# Editing a nanobody against the molybdopterin synthase sulfur carrier subunit

The surface this nanobody covers is a patch of strands and loops, where nonpolar side chains lie among charged ones. It belongs to a bacterial protein, the molybdopterin synthase sulfur carrier subunit.

Target sequence: MTNSLNIQVVYFAKLRELTGLDQETFSISKGSNPTDLLASINEKHQIDIGSNFKIAVNDEFSDWDVKLNDGDRLVFIPPVTGG

Starting nanobody: QVQLVESGGGVVQPGRSLRLSCAASGFTSRSSIMGWYRQAPGKQRELVASILLPFDATNYADSVKGRFTISRDNSKNTMYLQMNSLKPEDTAVYYCAKRDYFRLSPGEYYWGQGTQVTVSS

Predicted structure:
Amino acid sequence: MTNSLNIQVVYFAKLRELTGLDQETFSISKGSNPTDLLASINEKHQIDIGSNFKIAVNDEFSDWDVKLNDGDRLVFIPPVTGG
Amino acid sequence: QVQLVESGGGVVQPGRSLRLSCAASGFTSRSSIMGWYRQAPGKQRELVASILLPFDATNYADSVKGRFTISRDNSKNTMYLQMNSLKPEDTAVYYCAKRDYFRLSPGEYYWGQGTQVTVSS
């Protein structure tokens, strides 16, 4: 039993390059939001990714301050270039 | 099971264009990363371009930026790679790949059989 949430994170494009991972599960405190999660990702991987990405939680675009739940799935969506 | 079938490969002169298609059939997740990888003889398979569905964010290898464009048909399970200004170093077998993200079964990459692209005089 933990007072933490397990969040599945998918890395795409630059985040995949910077982390070297296709995906990762993070354990974070209950009450956390995507901003808090991004801070944990930046710290773990020694990177400095800002909030210019869009985010999706469970396949829907979402705000950076939404309350995350255990088992939520999050992807950071980079700005579109080319295409 | 998902099947991916590539088409559009061939032999072309430098500077010319080709368009690759990847048709997906079977059960497919809307939440996926589809992409094109290539493998030249004696080299490791490398990512060429990918697209994050359903959001349509794209990613390109530095070596193809500005020359290649990945896209998909809105009404079909078909992904495309438009390859312009082809160079001899683009010669490779090109593979379509699909990864359903957010599944608990990591490593579920689906691969096509590959299509040969040869750029030579």
């Amino acid at each position: 039993m933990t007072n933490s949430l397990n969040i599945q994170v998918v890395y795409f494009a630059k985040l995949r390059e910077l982390t070297g991972l296709d995906q990762e599960t993070f354990s974070i405190s209950k009450g956390s939001n995507p901003t808090d999660l991004l801070a944990s990702i930046n710290e773990k991987h020694q990177i400095d990714i800002g909030s210019n990405f869009k985010i999706a939680v469970n396949d829907e675009f979402s705000d950076w301050d939404v309350k995350l739940n255990d088992g939520d799935r999050l992807v950071f969506i980079p700005p579109v270039t080319g295409g | 099971q998902v099947q991916l079938v590539e088409s559009g490969g061939g032999v072309v002169q430098p500077g010319r264009s080709l368009r690759l298609s990847c048709a997906a059939s079977g059960f497919t997740s809307r939440s996926s990363i589809m992409g094109w990888y290539r493998q030249a003889p004696g080299k490791q398979r490398e990512l060429v371009a990918s697209i994050l569905l359903p959001f349509d964010a794209t990613n390109y290898a530095d070596s193809v930026k500005g020359r290649f464009t990945i896209s998909r048909d809105n009404s079909k399970n078909t992904m495309y790679l438009q390859m312009n200004s082809l160079k001899p170093e683009d010669t490779a077998v090109y593979y379509c790949a699909k990864r359903d993200y957010f599944r608990l079964s990591p490593g579920e990459y689906y691969w096509g059989q590959g299509t040969q692209v040869t750029v030579s005089s």

All structures and binding effects here come from modelling and scoring interfaces, not from measurement. Residues are numbered sequentially along each chain, without an antibody scheme. Each candidate is built on and compared with the reference, the best design so far.

## L52->A/T58->I

What happens when CDR2 takes L52->A/T58->I?

Prediction: The candidate scores far below the starting design. Binder L52 rests against target F12 and V75, while binder T58 only grazes the surface. The edited nanobody has no reliable pose. Alanine may leave a hydrophobic gap, though the edits are not tested separately.

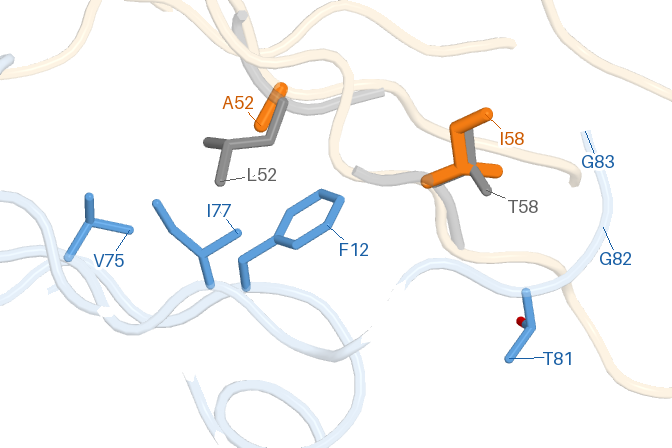
L52->A/T58->I is laid onto the reference pose, with old side chains gray, new ones orange and target residues, including F12, V75 and T81, blue. In every panel, a dashed line is a polar contact in that particular model; a bond that most other predictions lack is treated as absent in the text.

## T58->S/Y101->V

Do the smaller side chains of T58->S/Y101->V matter?

Prediction: Computed binding is about the same, and the reference stays. Serine brushes target F12 and T81 as threonine does. In CDR3, valine keeps tyrosine's contact with target V10, suggesting that a ring is dispensable in this pose.

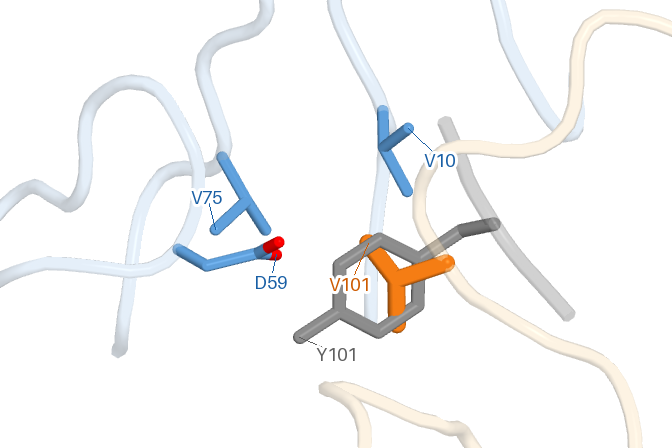
Y101->V is shown with target V10, D59 and V75.

## L52->E/F55->I

How does CDR2 respond to L52->E/F55->I?

Prediction: The candidate is far less likely to bind, by the model, and cannot be placed with confidence. In the reference, binder F55 lies against target A56, D59, F61 and I77. Losing that ring could be costly, as could burying glutamate beside the target's nonpolar F12 and V75.

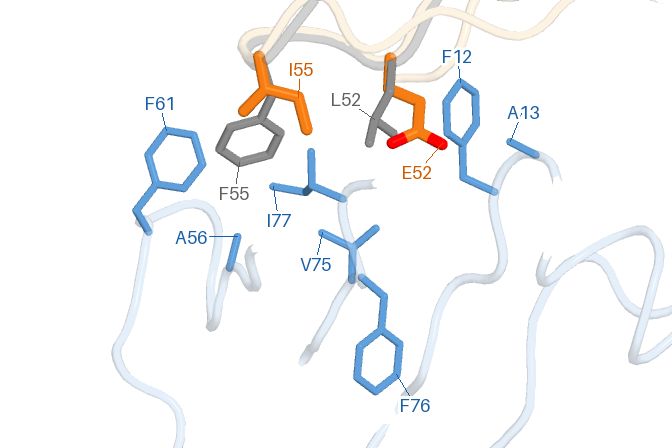
L52->E/F55->I is overlaid on the reference pose near target F12, F61, V75 and I77.

## F55->L/Y109->E

What follows from replacing two aromatics with F55->L/Y109->E?

Prediction: The pair is computed to be highly unfavorable, and no dependable pose emerges. Leucine may fill the space by target F61 and I77 poorly. In CDR3, Y109 hydrogen bonds to target D22, which a glutamate could instead repel.

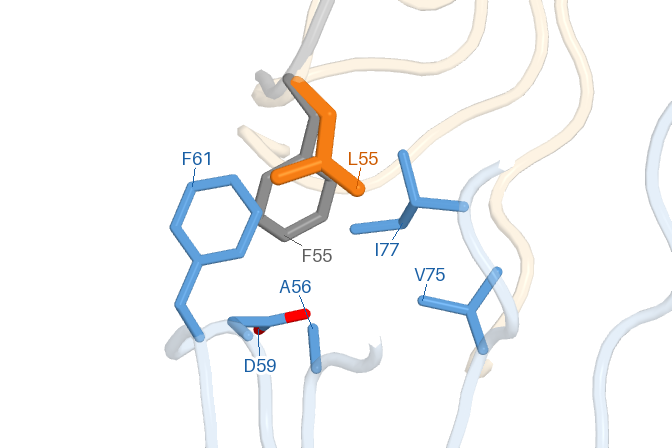
F55->L is laid onto the reference pose beside target A56, D59, F61 and I77.

## S50->L/A57->W

What does the added bulk of S50->L/A57->W do?

Prediction: Modelled binding is much weaker. In the reference CDR2, S50 skims target F12 and A57 sits against target P78. The candidate's placement is uncertain, so crowding by either larger side chain is only an inference.

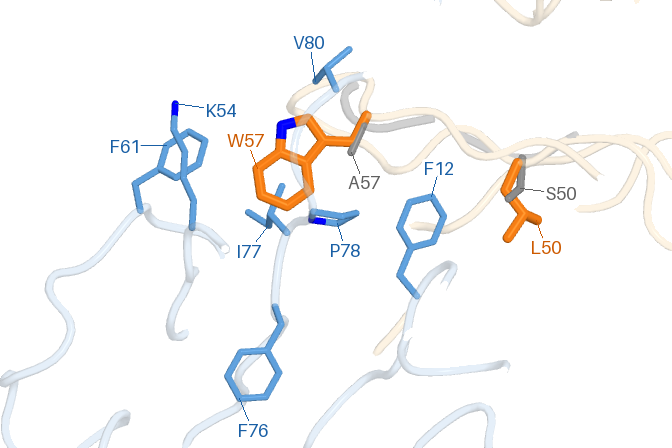
S50->L/A57->W is superimposed on the reference pose near target F12, I77 and P78.

## S31->L/G107->P

How does the design fare with S31->L/G107->P?

Prediction: It scores far above the reference and replaces it. In CDR1, position 31 trades a hydrogen bond to target D59 for packing against target V10, R73 and V75. In CDR3, proline meets target Q23, where glycine has no lasting contact. Leucine may bury more nonpolar surface and proline may stiffen the loop, but neither can be credited alone.

The pose also shifts. Binder R30 gains a salt bridge to target E60 and binder R103 a hydrogen bond to target N58. Meanwhile, binder R99 nears the like-charged target R16, and binder F102 eases off target R73.

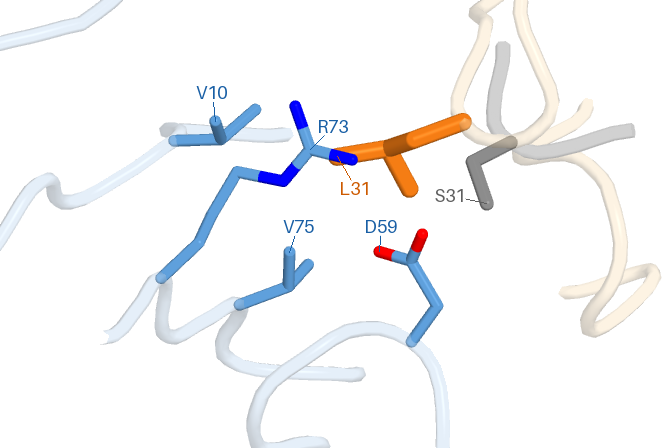
S31->L is shown among target V10, D59, R73 and V75.

## R30->I/Y101->L

With L31 and P107 carried forward, what does R30->I/Y101->L do?

Prediction: Computed binding is weaker. Isoleucine in CDR1 still touches target D59 but cannot form arginine's salt bridges to D59 and E60. Binder L101 keeps the contact with target V10 and the backbone hydrogen bond to target R73, yet no longer packs against target D22. Either loss could matter.

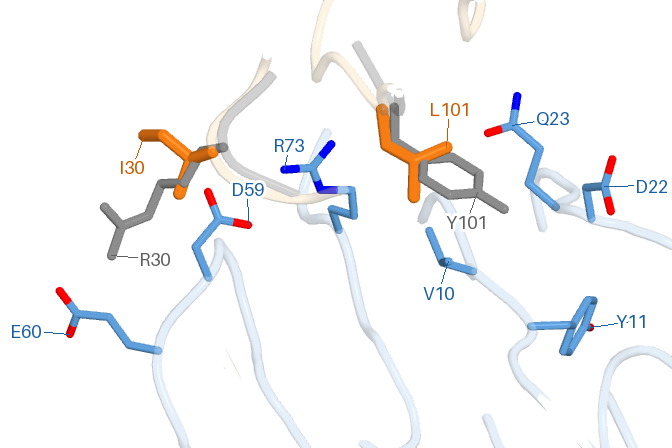
R30->I/Y101->L appears with target V10, D22, D59, E60 and R73.

## L31->R/F102->W

Where does L31->R/F102->W rank?

Prediction: It scores below the reference. Tryptophan spreads over target Q8 to V10 and R73 to V75, where phenylalanine makes only glancing contact. Binder R31 gives up leucine's packing for a salt bridge to target D59. Elsewhere, binder R30 loses its bridge to target E60, and binder R103 its hydrogen bonds to target N58 and G71. The new contacts apparently do not repay these losses.

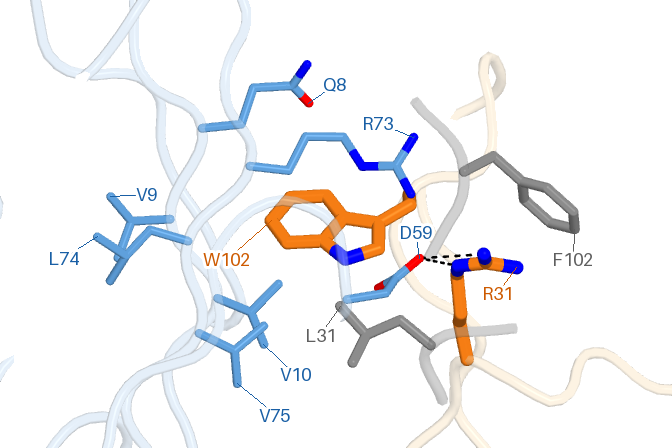
L31->R/F102->W is drawn with target Q8, V10, D59, R73 and V75.

## R99->K/P107->V

What comes of R99->K/P107->V in CDR3?

Prediction: The edits are computed to be favorable, making this the new reference. Like arginine, lysine forms a salt bridge with target D22 while sitting near the positive target R16. Valine takes over proline's contact with target Q23, and binder R30 loses its bridge to target E60. These contacts do not explain the gain.

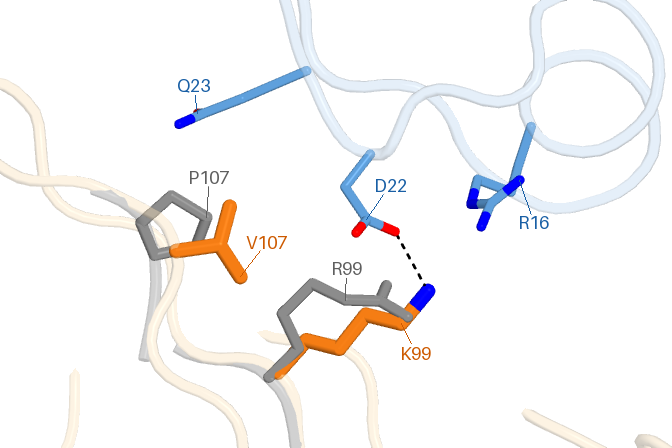
R99->K/P107->V is shown beside target R16, D22 and Q23.

## F55->K/N59->R

How does positive charge from F55->K/N59->R affect CDR2?

Prediction: By the model, binding becomes far less likely, with no trustworthy pose. Lysine could in principle pair with target D59, but it lacks the flat ring that covers target A56, F61 and I77. Arginine may also fit poorly where binder N59 meets target F12 and A13.

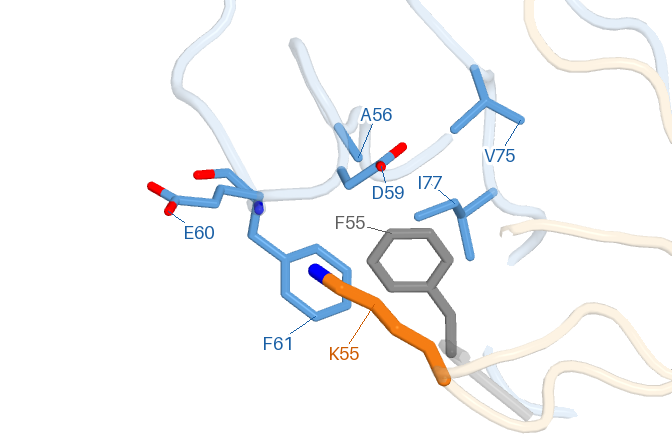
F55->K is overlaid on the reference pose near target A56, D59, E60, F61 and I77.

## Y101->L/R103->L

What is the effect of the two leucines in Y101->L/R103->L?

Prediction: The candidate scores far below the reference. Binder L101 holds on to target V10 but loses packing with D22 and Q23 and the backbone hydrogen bond to R73. Binder L103 removes a like charge near target R73, but drops the hydrogen bond to target N58 and finds no stable partner. CDR1 also loses packing against target D59 and V10, suggesting a wider loosening.

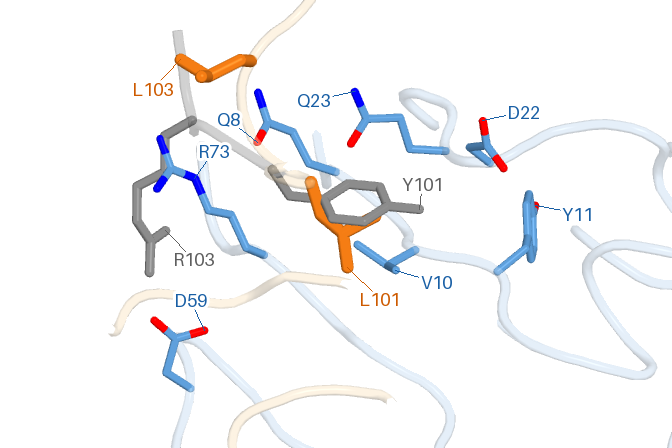
Y101->L/R103->L appears with target V10, D22, Q23 and R73.

## A57->V/K99->E

Does A57->V/K99->E, which includes a charge reversal, change the ranking?

Prediction: It scores about level with the reference and is not kept. Binder position 99 switches its salt bridge from target D22 to R16, and position 57 moves its packing from target P78 to F12 and I77. Binder Y101 gains a hydrogen bond to target R16, while binder R30 loses its bridge to target D59 and binder Y109 its packing with target D22. The gains and losses plausibly cancel.

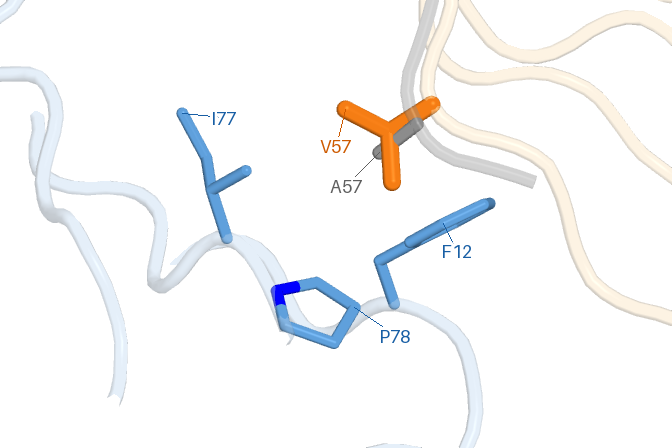
A57->V is shown with target F12, I77 and P78.

## Y101->F/R103->P

How does CDR3 take Y101->F/R103->P?

Prediction: Modelled binding is stronger, and this candidate becomes the reference. Phenylalanine keeps tyrosine's reach across target V10, D22 and Q23, though the backbone hydrogen bond to target R73 goes. Proline gives up arginine's hydrogen bond to target N58 and rests against R73, possibly relieving repulsion. Binder L104 gains a backbone hydrogen bond to target Q8, and binder L52 regains contact with target V75. Either edit may contribute.

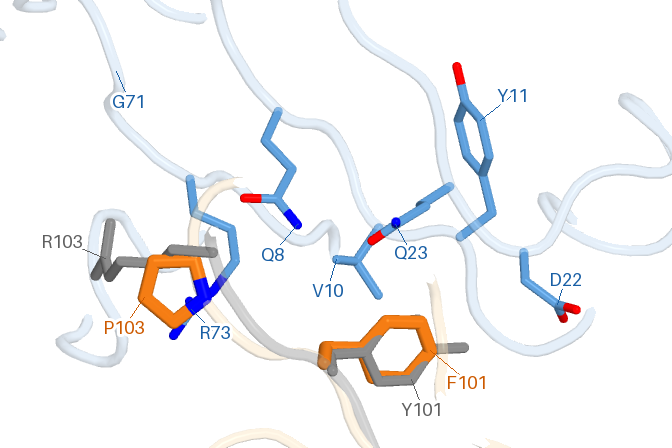
Y101->F/R103->P is drawn with target Q8, V10, D22, Q23 and R73.

## R30->I/F101->L

What does R30->I/F101->L do in this setting?

Prediction: It is computed to be strongly unfavorable. Isoleucine forfeits the salt bridge to target D59, and leucine scarcely reaches target V10, D22 and Q23, which the ring covers. Binder L31 and L52 slip from target R73 and V75, respectively. New contacts elsewhere, with target F12, R16 and R73, apparently fail to compensate.

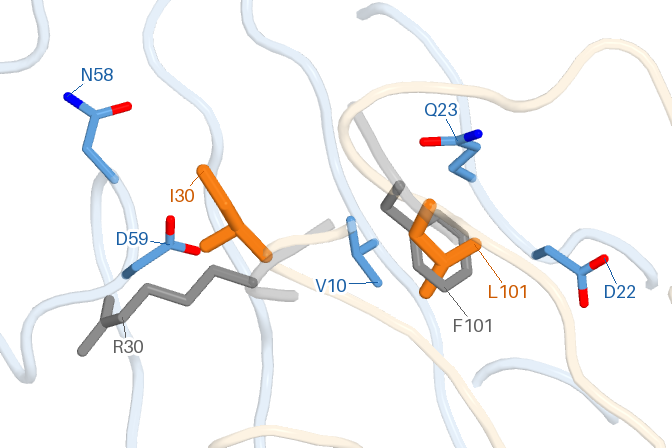
R30->I/F101->L is shown near target V10, D22, Q23 and D59.

## S50->F/L52->W

How do the aromatics of S50->F/L52->W suit CDR2?

Prediction: Expected binding is far weaker, and the model settles on no clear pose. Both original residues lie by target F12, with leucine also meeting target V75. Rings might stack on F12, but here they may simply be too large.

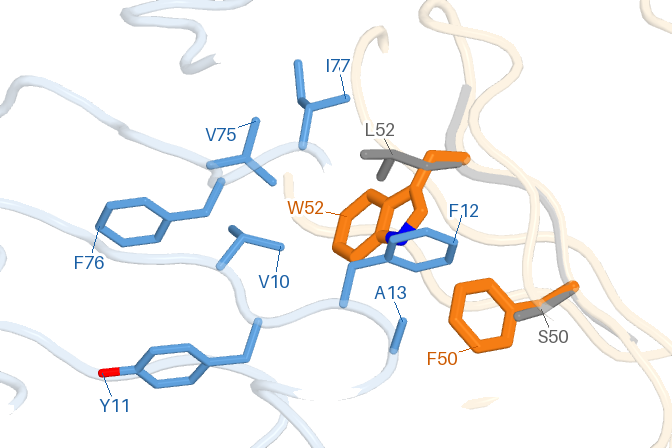
S50->F/L52->W is laid onto the reference pose by target V10, F12, V75 and I77.

## I51->W/A57->S

What results from I51->W/A57->S?

Prediction: The candidate scores far below the reference and lacks a credible pose. Both original residues only brush target F12, with alanine also near target I77 and P78. Such light contacts do not explain the drop, although tryptophan might distort CDR2.

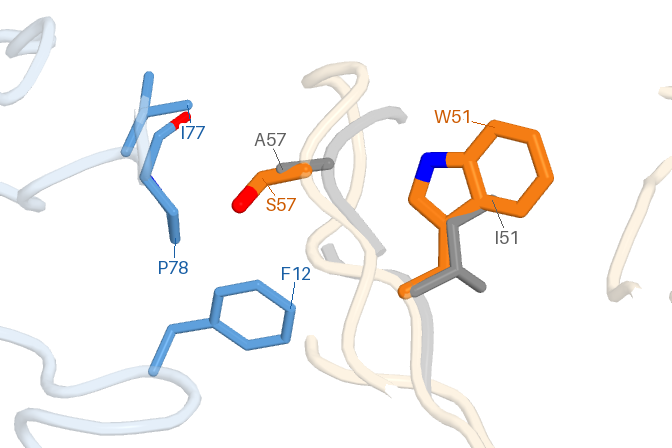
I51->W/A57->S is overlaid on the reference pose near target F12, I77 and P78.

## The resulting design and what the target wants

The best design overall carries S31->L/R99->K/Y101->F/R103->P/G107->V. It scores far above the start, and its interface is predicted with confidence.

Final sequence: QVQLVESGGGVVQPGRSLRLSCAASGFTSRLSIMGWYRQAPGKQRELVASILLPFDATNYADSVKGRFTISRDNSKNTMYLQMNSLKPEDTAVYYCAKKDFFPLSPVEYYWGQGTQVTVSS

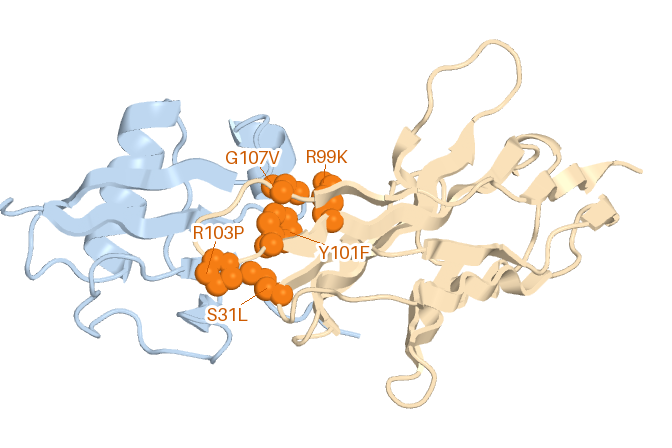
The whole final complex shows the target in pale blue and the binder in pale orange, with side chains that differ from the start as orange spheres.

The predictions favor a fitted hydrophobic center. Binder L31 covers target V10, R73 and V75, while binder I33, L52 and N59 gather around target F12. Aromatic rings are favored at binder position 55, against target F61 and I77, and at 101, across target V10, D22 and Q23. Valine is tolerated at 101 in the starting pose, but every later candidate with leucine there scores lower.

Around that center, the model favors matched polar partners: binder R30 with target D59, and binder K99 and Y109 with target D22. Glutamate at 99 also appears tolerable, pairing with target R16. Compact binder P103 and V107 rest on target R73 and Q23, alongside backbone hydrogen bonds from CDR3 to target Q8 and Q23.

Because the edits come in pairs, single-position lessons remain inferences. The predictions argue against bulky additions to CDR2, new charges at binder positions 31, 52 or 55, and giving up the ring at 55 or the charge at 30.